Review of a minibinder against a Rhizobium DUF3052 protein

The target is a DUF3052 domain-containing protein from Rhizobium.

Target sequence: MLINVPDGLAEISRFEGFATVERVFPTAPDRQFDYIHVFETHRVALEEMAAALFRVVRPDGMIWISWPKKNSKVPTSITEDALREILLPTGLVDVKVCAIDETWSGLKFMIRKELRNSL

Starting binder sequence: QRRLRSRLKVLVRLNQLELFLRRRFMKENPDSEVDIDPDFMKDDTVRVIIKYYDKDGNPVVEVYDLTYEEAMRLL

This is the structural model for those sequences.
């Protein structure tokens, strides 16, 4: 599932196994997605989707959050620490940081290991 | 935009491989861990880390530095 993919990349959602979902999390079935990637610049928007991200990802699935790098000149209210503040309370944990390209950073989240067996 | 598209495709495929290997290893070793780290700064370099316990209970860490094509052959 891809959320808010940058302009000119919308066709990537048609690759194998992708379903393009803009902001329609409440209608997605629980534990449906192996891979979720959210591109976001606004902290409030991410706060509003955080519980849904935890609900729709499979227990062994992966959630990537991408936000603009400081030196990219793209305005953002998101920081790496903000991502942890928003997502750790849901039961997700950050496992890896990665630069996606010169503009976007990525932080990988997964459901905490101790929770996966009960889901 | 073209670089982001290419890197996003690679990231998706590597995460699919990670999930595949983890499910396979967990059948035999429930405490196993699989992690795949794409090194986008080096282009084409993928690090695969597999952690498990052997038959004697000793921790084992295997590290493989692969090209993207080599990594995809593990699928």

All structures and outcomes here are computed predictions, and none is measured in an experiment.

Trial 1 changes the binder's serine 32 to valine, in a loop, and valine 48 to isoleucine, in the second strand. Ser32 only grazes target Lys113, and Val48 has no consistent contact with the target. The result is superior by the score and becomes the current lead. Neither new residue engages the target, so the benefit may be indirect, perhaps through the binder's own fold. Elsewhere, binder Val12 gains target Phe15, while binder Arg7 loses a hydrogen bond to the backbone of target Ile100.

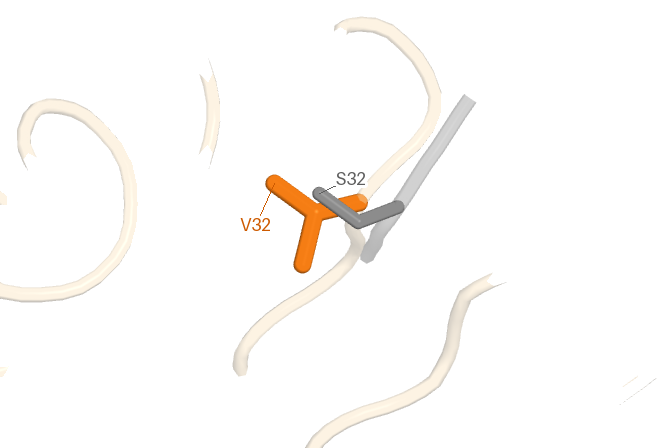
Serine 32 to valine, with the old side chain gray and the new one orange; target residues, blue in the close-ups, are too distant to appear here. Here and below, any dashes link polar atoms that lie close in one sampled model; only those that persist from model to model count as bonds in the text.

Trial 2 makes three substitutions in the binder's first helix: arginine 13 to tyrosine, glutamate 18 to methionine and arginine 23 to lysine. Arg13 rests on target Phe15, Glu18 forms a salt bridge with target Lys108, and Arg23 pairs with target Asp34 and Asp60. This design is far inferior by the score and is dropped. It cannot be placed reliably on the target, so there are no new contacts to interpret. Removing the charge that faces Lys108 is one possible cause.

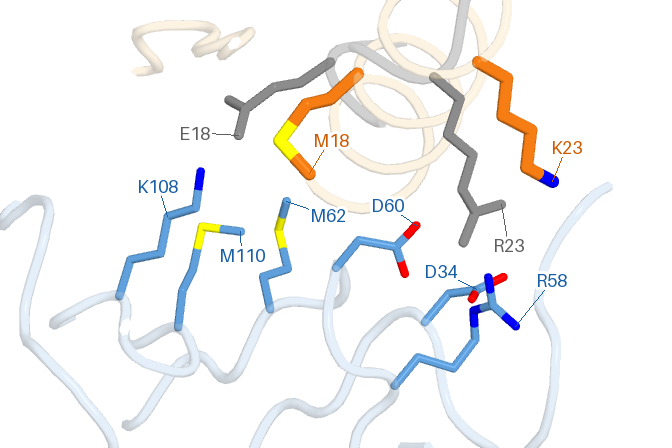
Glutamate 18 to methionine and arginine 23 to lysine, with target Asp34, Arg58, Asp60 and Lys108.

Trial 3 changes asparagine 15 to glycine in the first helix. Asn15 lies against target Tyr35, Met62 and Trp64 and hydrogen bonds to Trp64 and Lys108. Glycine proves superior by the score and joins the current lead. It only brushes Met62, but binder Leu4 now reaches target Phe39, and binder Arg7 regains its hydrogen bond to target Ile100. Although glycine usually costs helix stability, removing this side chain may let the helix settle more closely against the target.

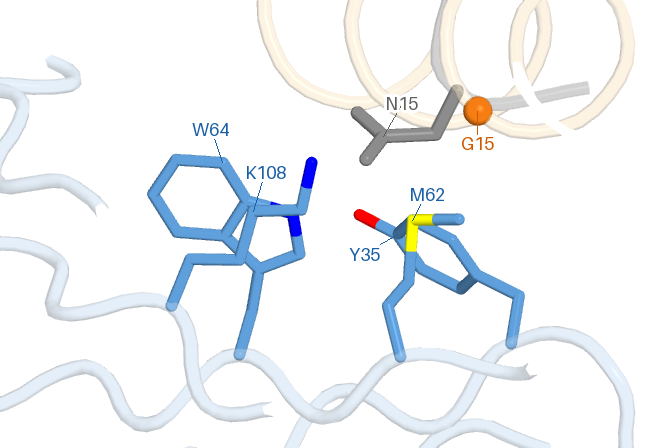
Asparagine 15 to glycine, with target Tyr35, Met62, Trp64 and Lys108.

Trial 4 changes leucine 4 to asparagine, lysine 9 to tyrosine and leucine 19 to valine, all in the first helix. Leu4 sits among target Pro6, Leu9, Phe39, Ile100, Asp101 and Trp104. Lys9 touches target Phe15, and Leu19 covers target Asp34, Asp60 and Met62. The design is about level by the score, and the current lead stays. Asn4 disengages and Val19 keeps only Asp34, while Tyr9 spans target Ile12 and Phe15. Gains and losses may cancel.

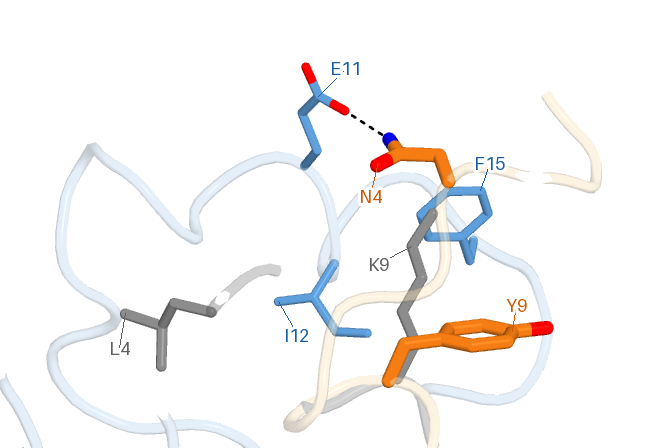
Leucine 4 to asparagine and lysine 9 to tyrosine, with target Glu11, Ile12 and Phe15 and the old binder overlaid on the new pose.

Trial 5 changes arginine 5 to tyrosine, leucine 8 to valine and methionine 26 to glutamine, in the same helix. Arg5 touches target Leu9 and Ile12 and pairs with Glu11. Leu8 reaches target Leu2, Ile12, His37 and Phe39, and Met26 has no regular partner. By the score the combination is superior, and all three enter the current lead. Tyr5 lies along target Leu9, Glu11 and Ile12, Val8 meets Leu9 and Ile12, and Gln26 stays free. Target Lys96 trades binder Asp35 and Ile36 for Pro38 and Asp39. The smaller residue at position 8 may seat the helix better, but no single substitution can be credited.

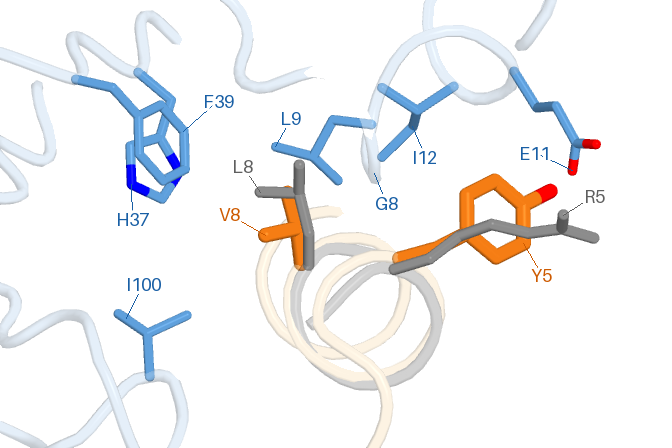
Leucine 8 to valine and arginine 5 to tyrosine, with target Leu9, Glu11, Ile12, His37 and Phe39.

Trial 6 changes leucine 4 to asparagine alone. Leu4 still occupies the largely hydrophobic pocket around target Leu9, Phe39, Ile100 and Trp104. The variant is inferior by the score and is set aside. Asn4 makes no lasting contact, and binder Tyr5 loses target Glu11 and Ile12. A polar amide probably suits this pocket poorly. In trial 4, the accompanying substitutions or the larger binder Leu8 may have masked that cost.

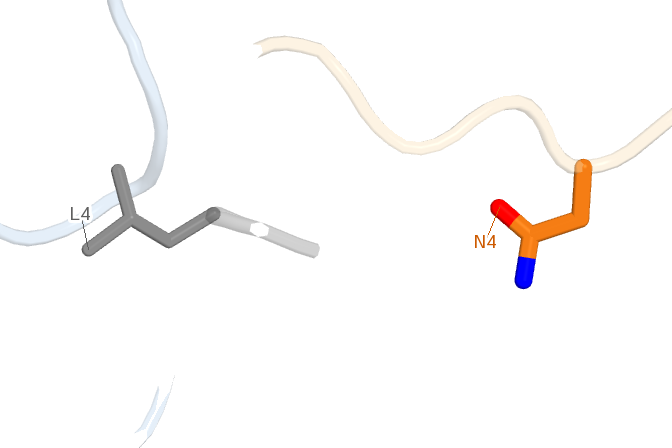
Leucine 4 to asparagine, with the old binder overlaid on the new pose and no target residue near enough to draw.

Trial 7 changes leucine 4 to glutamate, replacing the same pocket residue. It is inferior by the score, so leucine stays. Glu4 finds no stable partner, and binder Tyr5 again slips from target Glu11 and Ile12. The likely reason is that a charged group is costly to bury among nonpolar side chains.

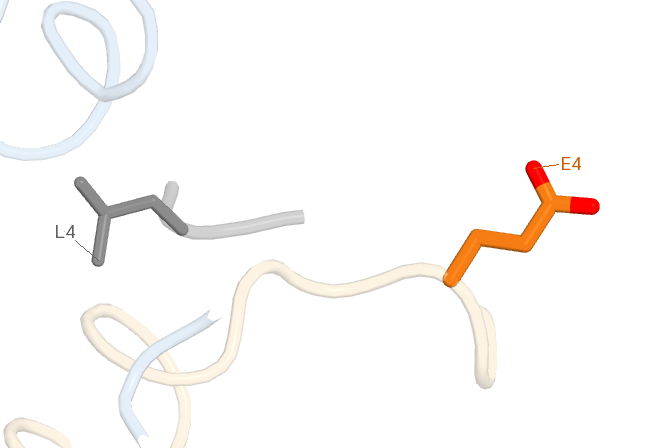
Leucine 4 to glutamate, with the old binder overlaid on the new pose and no target residue within drawing range.

Trial 8 changes arginine 2 to glutamate in the opening loop, with tyrosine 5 to glutamate and leucine 11 to tyrosine in the first helix. Arg2 is free of the target, Tyr5 covers target Leu9, Glu11 and Ile12, and Leu11 leans on target Trp64. The set is inferior by the score and is not kept. Glu2 stays free, and Tyr11 adds target Cys98 and Ile100. Glu5 retains only its packing against Leu9 and brings its charge near target Glu11. That repulsion may contribute, as may the added bulk at binder position 11.

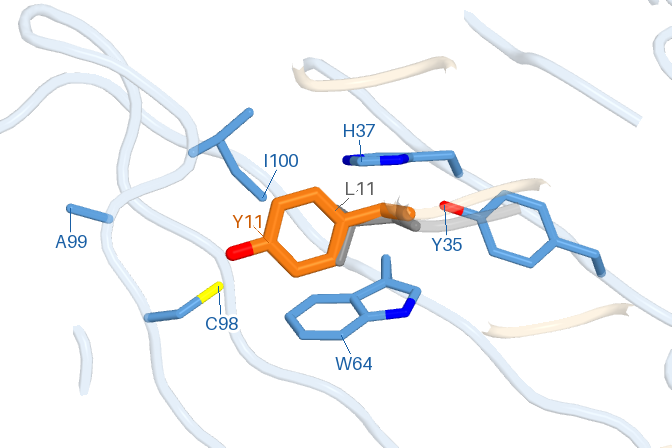
Leucine 11 to tyrosine, with target Tyr35, His37, Trp64, Cys98 and Ile100.

Trial 9 changes tyrosine 5 to lysine, glycine 15 to asparagine and, in the first strand, aspartate 39 to glutamate. Tyr5 lies on the target helix bearing Glu11, Gly15 skims target Met62, and Asp39 pairs with target Lys96. The outcome is far inferior by the score, and the current lead stands. Lys5 and Glu39 keep only faint contact with Glu11 and Lys96, respectively. Asn15 recovers its hydrogen bonds to target Trp64 and Lys108, while binder Leu19 loses Met62. Trial 3 makes the asparagine a likely contributor, though the lost salt bridge may also matter.

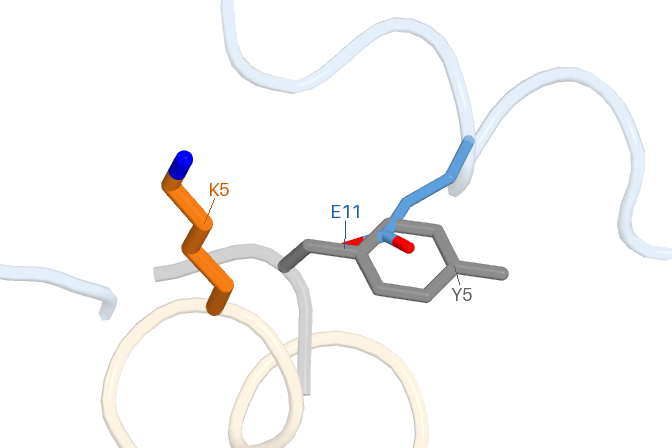
Tyrosine 5 to lysine, with target Glu11 and the old binder overlaid on the new pose.

Trial 10 combines tyrosine 5 to lysine with glutamate 33 to proline. Tyr5 contacts target Leu9, Glu11 and Ile12, and Glu33, in a loop, forms a salt bridge with target Lys113. The score is essentially unchanged, and neither is adopted. Lys5 lies against Leu9 and Ile12, presumably through its hydrocarbon stem. Pro33 leaves the target, but binder Asp35 takes over the bridge to Lys113, which may compensate. Lysine at position 5 therefore seems unlikely to explain trial 9 by itself.

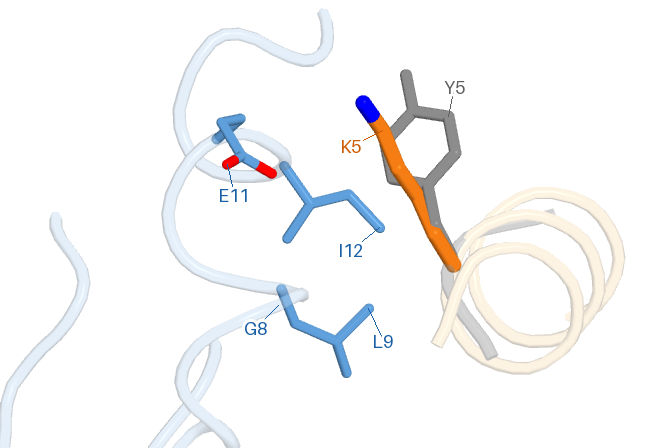
Tyrosine 5 to lysine, with target Gly8, Leu9, Glu11 and Ile12.

Trial 11 changes arginine 7 to glutamate and glutamate 18 to aspartate in the first helix, and proline 38 to asparagine in the first strand. Arg7 rests on target Ile100, Glu18 pairs with target Lys108, and the Pro38 backbone hydrogen bonds to target Lys96. By the score this is far inferior, and it is discarded. Glu7 scarcely reaches Ile100 and Asn38 loses contact, although Asp18 keeps the salt bridge. Binder Leu19 and Arg22 also lose their holds on target Met62 and Asp60, respectively, suggesting a shift of the helix that cannot be traced to one substitution.

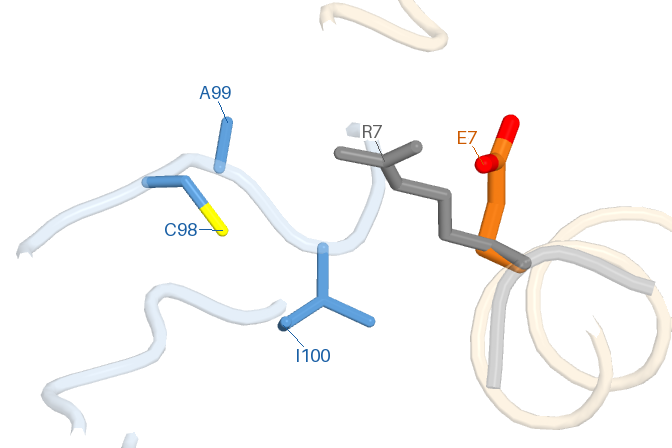
Arginine 7 to glutamate, with target Cys98, Ala99 and Ile100.

Trial 12 changes tyrosine 5 to aspartate, leucine 19 to phenylalanine and arginine 23 to methionine. Tyr5 covers target Leu9, Glu11 and Ile12, Leu19 sits over target Asp34, Asp60 and Met62, and Arg23 bridges to both aspartates. The design comes out far inferior by the score and is rejected. Asp5 only grazes Ile12, Phe19 moves to target Arg58 and Asp60, and Met23 hardly meets Asp60. Lost packing at one end of the helix and lost charge pairing at the other plausibly add up.

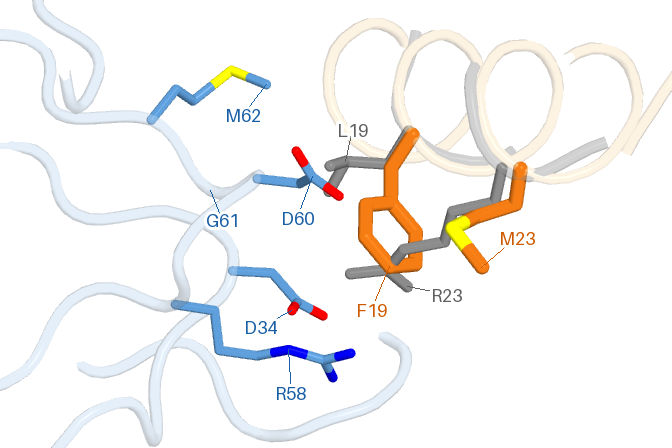
Leucine 19 to phenylalanine and arginine 23 to methionine, with target Asp34, Arg58, Asp60 and Met62.

Trial 13 changes valine 12 to isoleucine, glutamate 18 to aspartate and arginine 23 to glutamine. Val12, in the first helix, faces the aromatic cluster of target Phe15, Phe18 and Tyr35. Glu18 pairs with target Lys108, and Arg23 with target Asp34 and Asp60. The result is inferior by the score, leaving the current lead in place. The new isoleucine keeps the cluster and adds the target's Ile12, and Asp18 still reaches Lys108. Gln23 merely skims target Arg58, so the missing bridges to the aspartates are a plausible cause.

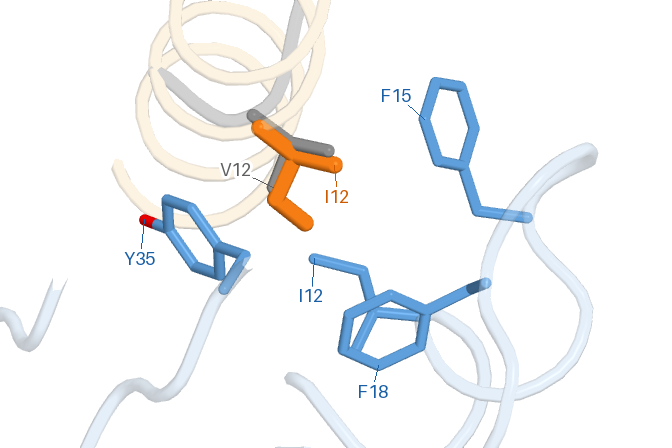
Binder valine 12 to isoleucine, with target Ile12, Phe15, Phe18 and Tyr35.

Trial 14 changes lysine 9 to tryptophan, leucine 19 to methionine and arginine 22 to lysine, along the first helix. Lys9 touches target Phe15, and Leu19 touches target Asp34, Asp60 and Met62. Arg22 hydrogen bonds to the backbone of Asp60, close to target Arg116. This variant is far inferior by the score and goes no further. Trp9 adds target Met1, but binder Val12 and Arg13 lose Phe15, perhaps displaced by the large ring. Met19 and Lys22 both lose Asp60 while the like charge of Arg116 remains nearby, which may add to the cost.

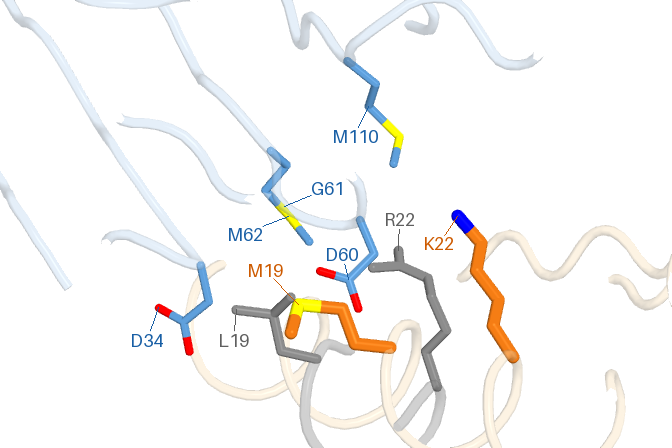
Leucine 19 to methionine and arginine 22 to lysine, with target Asp34, Asp60, Gly61 and Met62.

Trial 15 changes arginine 2 to glutamate alone, at a loop position with no regular target contact. The two designs are comparable by the score, and Arg2 is retained. Glu2 is equally unengaged, which suggests that the decline in trial 8 comes from binder position 5, position 11 or both.

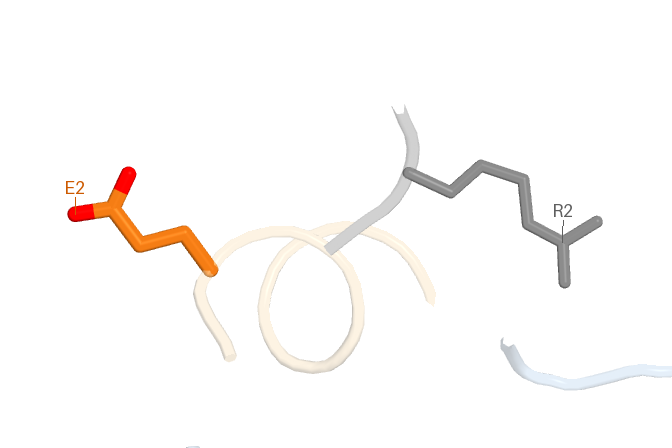
Arginine 2 to glutamate, with the old binder overlaid on the new pose and no target residue near enough to show.

Trial 16 changes tyrosine 5 to arginine and glycine 15 to serine. Tyr5 lies on target Leu9, Glu11 and Ile12, and Gly15 just reaches target Met62. The pair is inferior by the score and is not adopted. Arg5 keeps those neighbours, adding a salt bridge to Glu11 and a hydrogen bond to the backbone of target Gly8. Ser15 presses against target Tyr35 and Met62, and binder Pro38 and Asp39 lose their bonds to target Lys96. Even a small side chain at position 15 may hinder seating, although the serine is not tested alone.

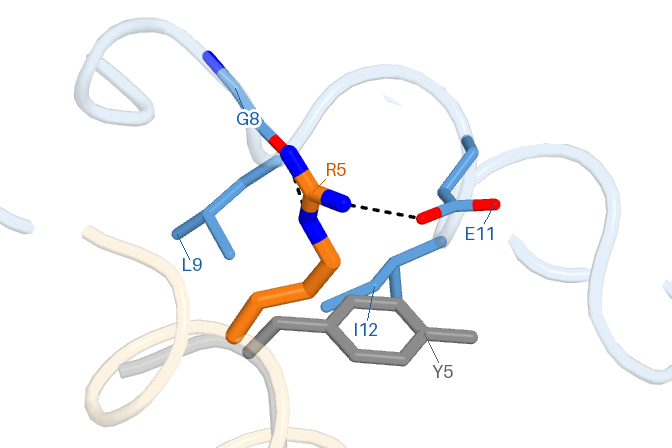
Tyrosine 5 to arginine, with target Gly8, Leu9, Glu11 and Ile12.

Trial 17 changes leucine 4 to isoleucine, in the pocket formed by target Pro6, Leu9, Phe39, Ile100, Asp101 and Trp104. The isomer is inferior by the score, so Leu4 remains. Ile4 touches only Leu9 and Asp101. Branching closer to the backbone probably keeps it from the aromatic residues, implying that shape matters here as well as hydrophobicity.

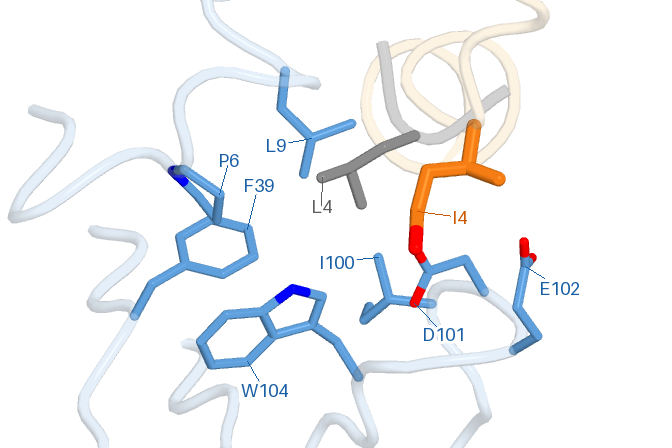
Leucine 4 to isoleucine, with target Pro6, Leu9, Phe39, Ile100, Asp101 and Trp104.

Trial 18 changes tyrosine 5 to glutamine, where the ring lies across target Leu9, Glu11 and Ile12. The result is about even by the score, and the current lead keeps Tyr5. Gln5 holds on to Glu11 and Ile12, so an aromatic ring seems unnecessary at this position.

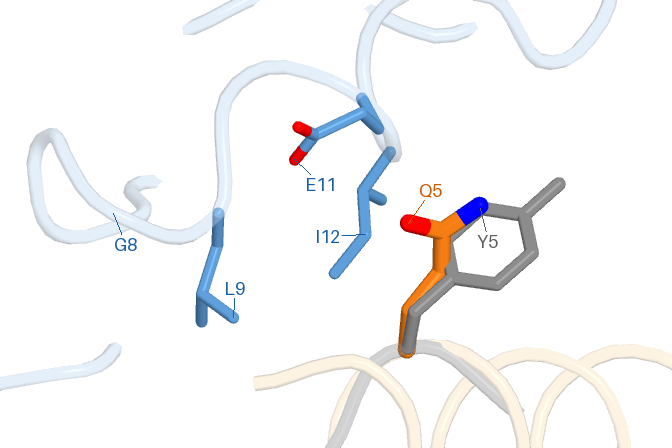
Tyrosine 5 to glutamine, with target Gly8, Leu9, Glu11 and Ile12.

The best design overall is the one from trial 5. It carries arginine 5 to tyrosine, leucine 8 to valine, asparagine 15 to glycine, methionine 26 to glutamine, serine 32 to valine and valine 48 to isoleucine. It is far superior to the starting binder by the score, and its interface is predicted with confidence.

Final binder sequence: QRRLYSRVKVLVRLGQLELFLRRRFQKENPDVEVDIDPDFMKDDTVRIIIKYYDKDGNPVVEVYDLTYEEAMRLL

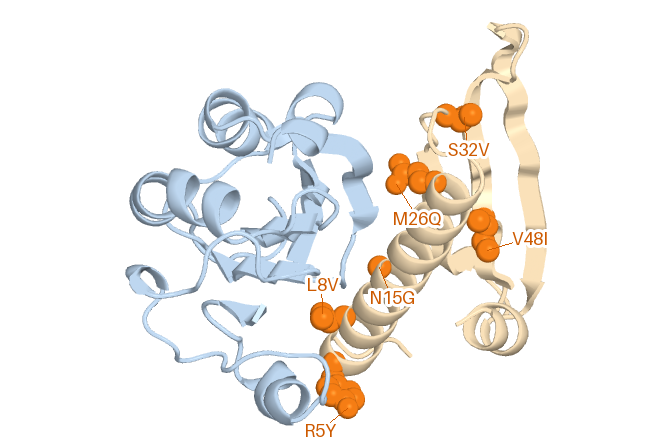
The whole final complex, with the target pale blue, the binder pale orange and the side chains that differ from the start as orange spheres.

The predictions favor a binder whose first helix lies close to the target, with nonpolar contacts along its length and salt bridges toward its far end. The clearest preferences, each tested alone, are leucine at binder position 4, in the pocket by target Phe39 and Trp104, and glycine at position 15, opposite target Met62. Between them, the best design places Val8 on target Leu9 and Ile12, Leu11 on target Trp64, and Val12 among target Phe15, Phe18 and Tyr35. Alongside, binder Arg7 rests on target Ile100. Binder position 5 appears to accept tyrosine, glutamine or lysine, and position 2 tolerates either charge.

Farther along, the evidence comes from combined substitutions and is less certain. The predictions favor binder Glu18 opposite target Lys108, Leu19 over target Met62, and Arg22 and Arg23 at the acidic patch of target Asp34 and Asp60. Acidic residues in the binder's following loop and strand meet target Lys113 and Lys96, though the exact partners vary.

The predictions disfavor asparagine, glutamate or isoleucine at binder position 4 of the best design, and asparagine at 15 despite its hydrogen bonds. More tentatively, they disfavor serine at 15, acidic residues at 5 or 7, and replacing Arg23. Added contacts alone are a poor guide to predicted binding on this target, where making room for the helix can count for more.